Substitutions in a minibinder against an XRE family transcriptional regulator

An arginine on a target helix is the most distinctive residue of this site, with a long stem suited to packing and a charged tip suited to hydrogen bonding. Around it lie more arginines, aromatic rings and acidic loops. The target is an XRE family transcriptional regulator from the Terrabacteria group, and the binder has 65 residues.

Target sequence: MANAKGASSGKPLDTRHMQERLKGDRFPQDGEEFLDDDVRSFFDTLLDETGQRKSEIIRKANLPRAYGYQLMDGRRRGKRDYYLLIALAMSLDLTMTQRMLSVTQCGALHPLIKRDAAVIFAINHRYDTFKAFELMCSLGLPPLDDGADNG

Starting binder: GLPDFEAMSAAELAEYIKDLPYDLKKAILYRTASRFGWGDNDDEPDDPNVPQDADDILAAVLAAA

All structures and binding outcomes here are predictions from modelled interfaces, not measurements. Each candidate is made from the template, meaning the best design so far, and compared with it.

1. With L2V+Q52W, predicted binding is reduced. These loop substitutions shorten a hydrophobic side chain and exchange an amide for a bulky ring. Neither the starting binder nor this candidate can be placed reliably on the target, so contacts offer no explanation.

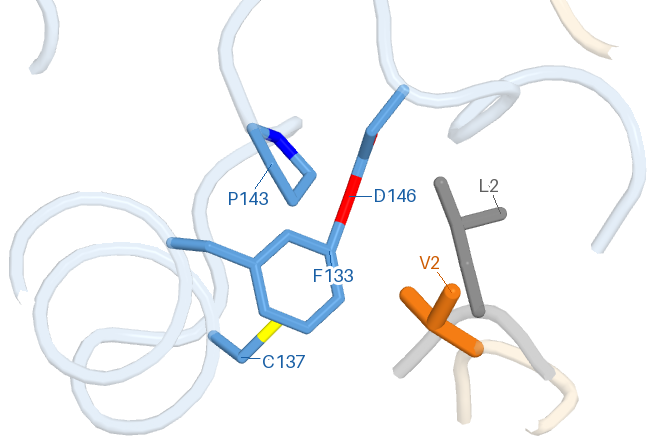
L2V near target F133, C137, P143 and D146, with the old side chain gray, the new one orange and target residues blue. In every panel, a dashed line is a polar contact in that particular model; the text counts only contacts that most of the models share.

2. V50W, in a binder loop, also reduces predicted binding. The docking remains uncertain with the larger side chain, and the starting design stays the template.

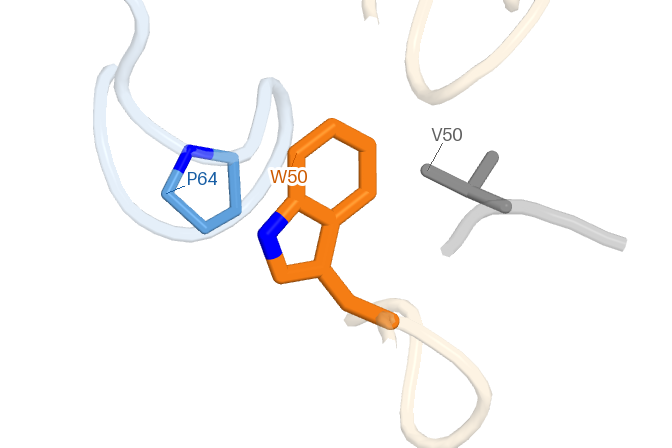
V50W beside target P64.

3. A27H improves predicted binding. The histidine, on binder helix 2, hydrogen bonds to target N62 and D145 and rests against target F130 and F133. A ring with polar nitrogens plausibly suits this partly aromatic, partly polar patch. The binder now has a defined placement, and A27H is carried forward.

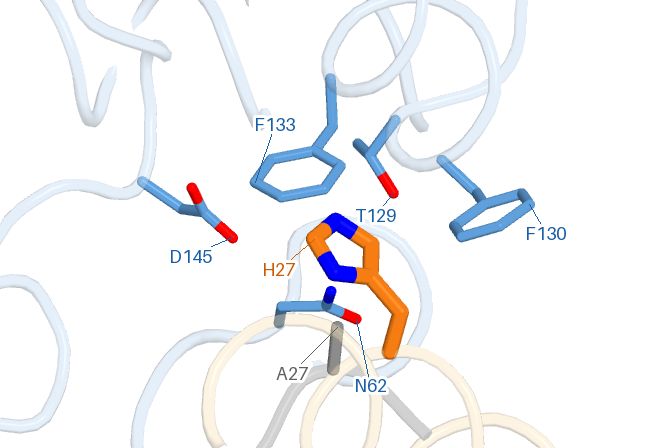
A27H with target N62, T129, F130, F133 and D145.

4. D46E leaves predicted binding greatly reduced. The loop aspartate only grazes target R65 and A66, yet lengthening it by a methylene makes the docking unreliable. Such light contact does not explain the size of the loss.

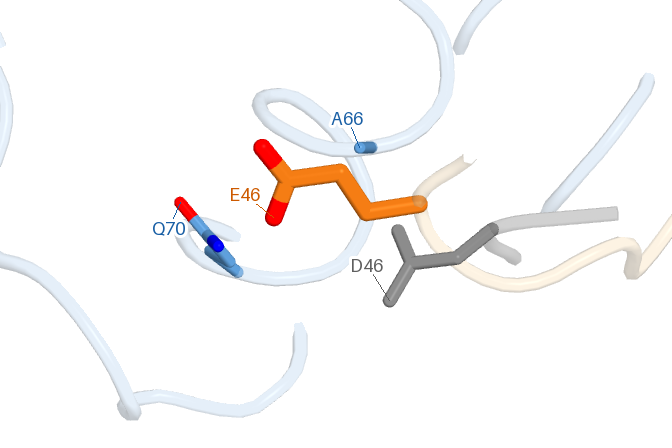
D46E near target A66 and Q70.

5. For A33E, predicted binding is sharply reduced. The helix 2 alanine lies against target R59, whereas the glutamate candidate finds no dependable position. Although its charge complements arginine, glutamate may be too large for this spot.

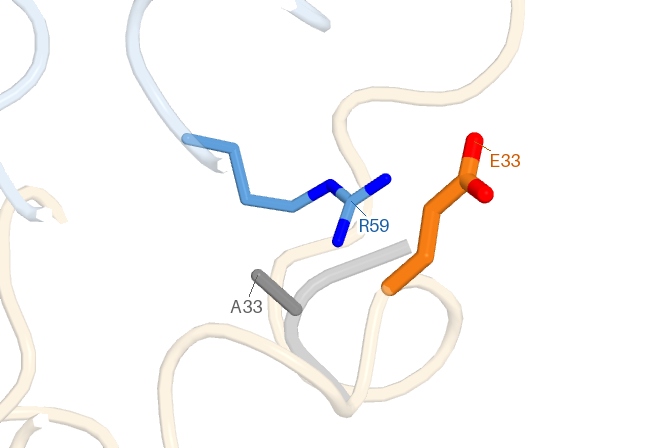
A33E beside target R59.

6. R31K, on helix 2, greatly reduces predicted binding. The arginine forms a salt bridge with target D128. Lysine keeps the charge but lacks the broad guanidinium group, and the binder's placement becomes uncertain, so the loss cannot be traced to a particular contact.

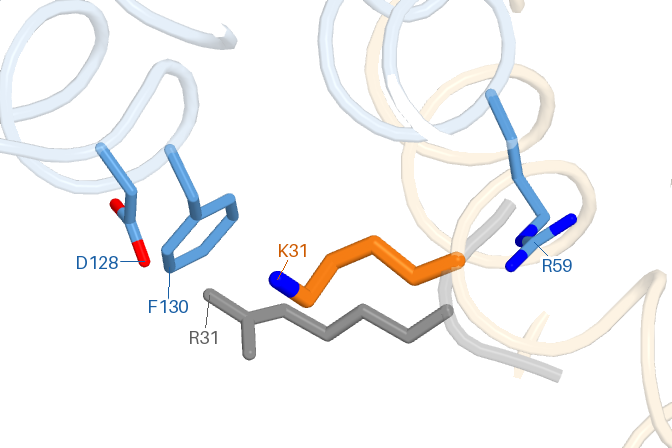
R31K with target R59, D128 and F130.

7. With D42V, predicted binding is strongly reduced. The loop aspartate pairs with the charge of target R53 and hydrogen bonds to target S55 and Y69. A valine side chain can do neither, which probably explains why no convincing complex emerges.

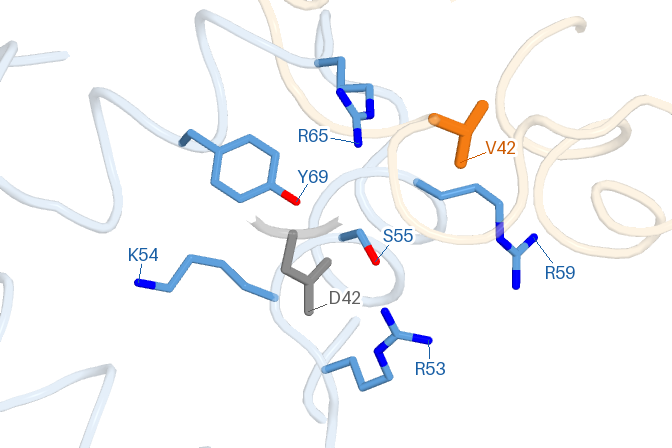
D42V among target R53, K54, S55 and Y69.

8. G39P greatly improves predicted binding. The loop glycine's backbone hydrogen bond to target R53 gives way to one with target S55, and the proline ring meets target R65. Nearby, binder W38 gains a hydrogen bond to target S55 and binder D40 a salt bridge to target R59, while some contacts of binder K26 and W38 disappear. Proline may stiffen the loop in a shape that fits the target helix. It joins the template.

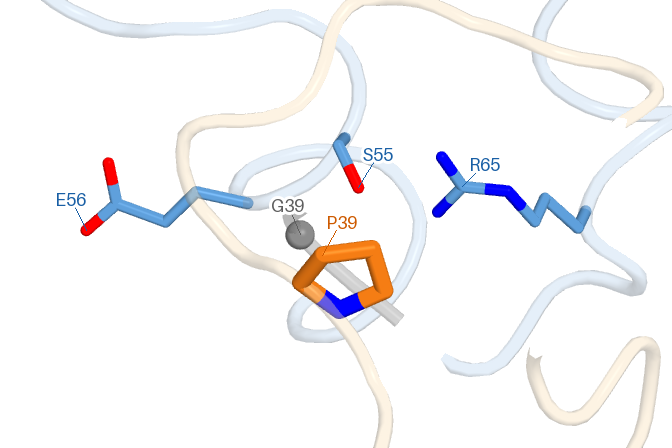
G39P with target S55, E56 and R65.

9. After W38Y, predicted binding is greatly reduced. The loop tryptophan hydrogen bonds to target S55 and covers target I58, R59 and R65. Tyrosine retains only the packing against the arginines, and binder Y30 loses its bond to the target L63 backbone. The larger indole seems necessary to span this surface.

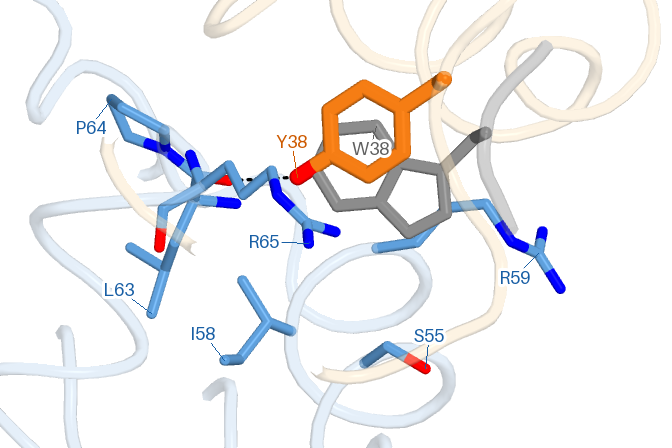
W38Y with target S55, I58, R59 and R65.

10. P45Q+D53T gives improved predicted binding. Both positions are in loops. Glutamine preserves proline's packing against target Y69 and adds a hydrogen bond to target R75, while threonine only brushes target P64, where aspartate packed, and D149. Binder N41 gains a backbone bond to target R65 and binder D42 engages target S55 and Y69 further, though binder D40 and D43 lose salt bridges. Neither substitution can be credited alone, and both are carried forward.

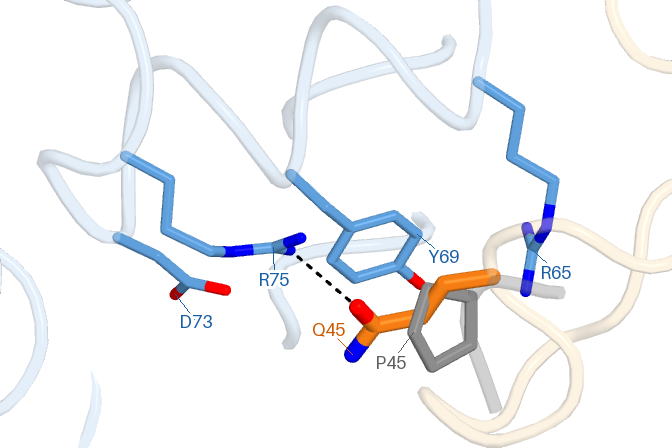
P45Q with target R65, Y69, D73 and R75.

11. D46A sharply reduces predicted binding. The aspartate hardly reaches target A66, and alanine makes no lasting contact. Elsewhere, binder N41 loses its bond to target R65, binder D42 trades its hold on target Y69 for a backbone bond, and binder E44 approaches the like-charged target D73. Since glutamate also fares badly, the aspartate may help shape the loop.

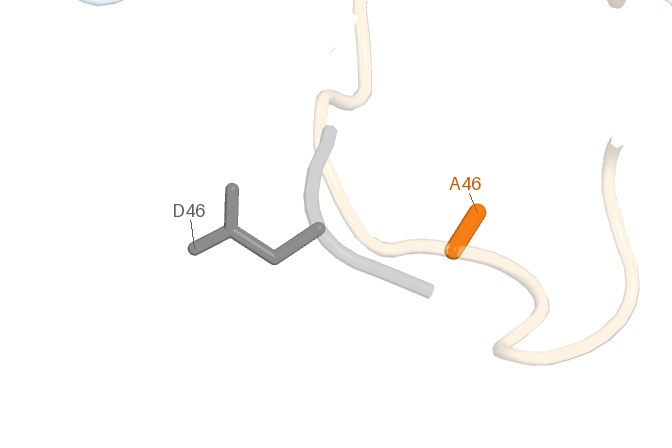
D46A, with no target residue close enough to be drawn.

12. With Y30W+E44R, predicted binding is greatly reduced. The helix 2 tyrosine nestles among target R59, N62, L63 and D149, hydrogen bonding to D149 and the L63 backbone, while the loop glutamate merely skims target R65. The candidate has no reliable placement. Losing the tyrosine is a plausible cause, but the charge reversal could also contribute.

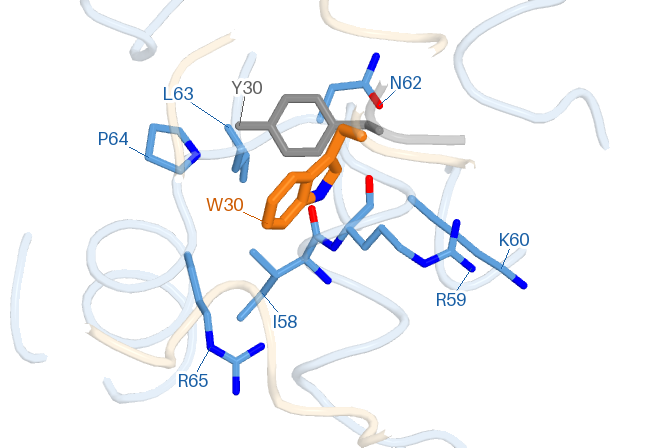
Y30W with target R59, N62, L63 and P64.

13. H27F+R31D leaves predicted binding essentially unchanged. Phenylalanine keeps the packing against target T129, F130 and F133 without histidine's hydrogen bonds. Aspartate loses the salt bridge to target D128 but keeps the backbone bond to target R59, and binder K26 gains a salt bridge to target D145. The lost interactions appear dispensable in this combination, although opposing effects could cancel. The template is retained.

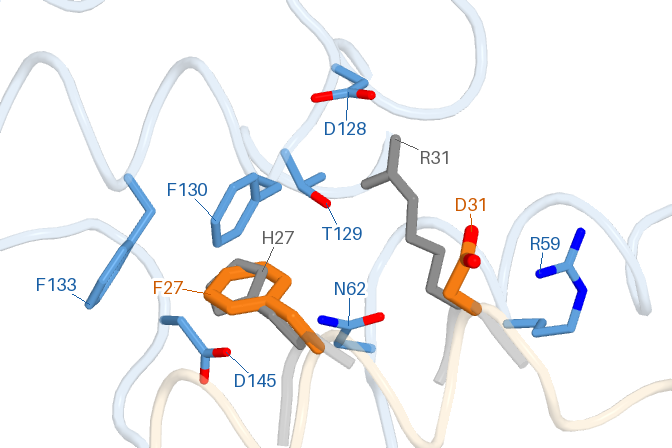
H27F+R31D with target R59, N62, D128, F130, F133 and D145.

14. N41H reduces predicted binding. The loop asparagine's backbone bond to target R65 disappears, and histidine makes only glancing contact with target R53. Binder P39 and D40 gain contacts while binder H27, Y30 and D42 lose some, suggesting an unfavorable shift across the interface.

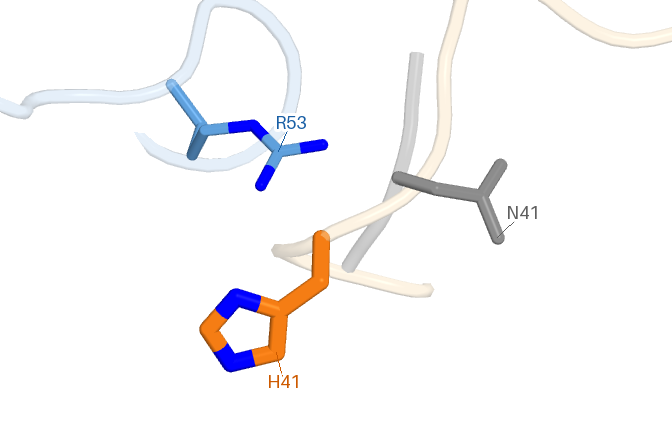
N41H beside target R53.

15. For Q45R, predicted binding is strongly reduced. Glutamine lies against target Y69 and hydrogen bonds to target R75, while the arginine candidate has no settled position. Repulsion from target R75 is a reasonable explanation.

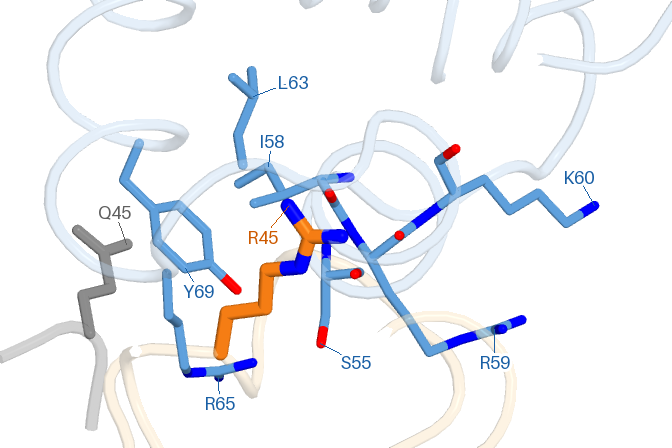
Q45R with target S55, R59, R65 and Y69.

16. With H27N, predicted binding is about unchanged. Asparagine keeps only the packing against target F130, giving up the hydrogen bonds to target N62 and D145. As with phenylalanine, this suggests that reaching the aromatic patch matters more than those bonds. Histidine stays in the template.

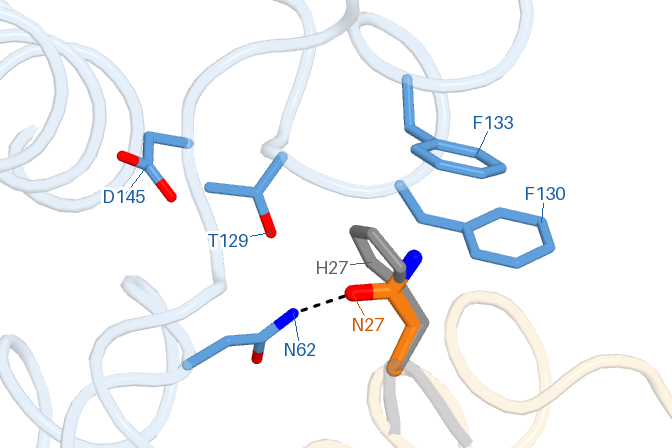
H27N with target N62, T129, F130, F133 and D145.

17. R31K+Q45H reduces predicted binding. Lysine keeps the backbone bond to target R59 but loses the salt bridge to target D128. Histidine still touches target Y69 but no longer bonds to target R75, and binder H27 slips away from target T129. Either substitution could be responsible, and neither is kept.

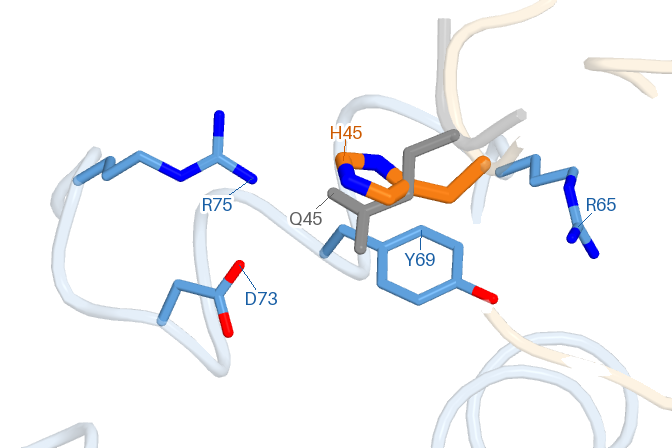
Q45H with target R65, Y69, D73 and R75.

The best design is candidate 10, which carries A27H+G39P+P45Q+D53T. Its interface is modelled with confidence, and its predicted binding is greatly improved over the start.

Final binder: GLPDFEAMSAAELAEYIKDLPYDLKKHILYRTASRFGWPDNDDEQDDPNVPQTADDILAAVLAAA

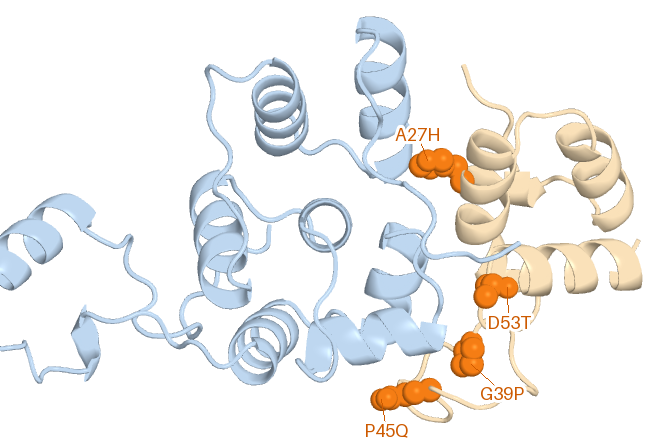
The final complex, with the target pale blue, the binder pale orange and the side chains that differ from the start as orange spheres.

The predictions favor a binder that meets target R59 with both helix 2 and the following loop. On the helix, position 27 needs a side chain that reaches target F130: histidine and asparagine serve, as does phenylalanine alongside R31D. Small A33 is preferred to glutamate against target R59. Binder Y30 supplies packing and hydrogen bonds, though it is never varied alone. At binder position 31, arginine is favored over lysine, but its salt bridge does not appear essential.

In the loop, the predictions favor the large indole of W38 and the rigid P39 against target S55 and R65, asparagine at 41, and polar D42 toward target S55 and Y69. Neutral Q45, introduced together with T53, suits target Y69 and R75, and binder D46 is best retained despite its scant contact. The changes to avoid in this loop are a smaller ring at 38, histidine at 41, a hydrophobic side chain at 42, a positive charge at 45, and lengthening or trimming the aspartate at 46.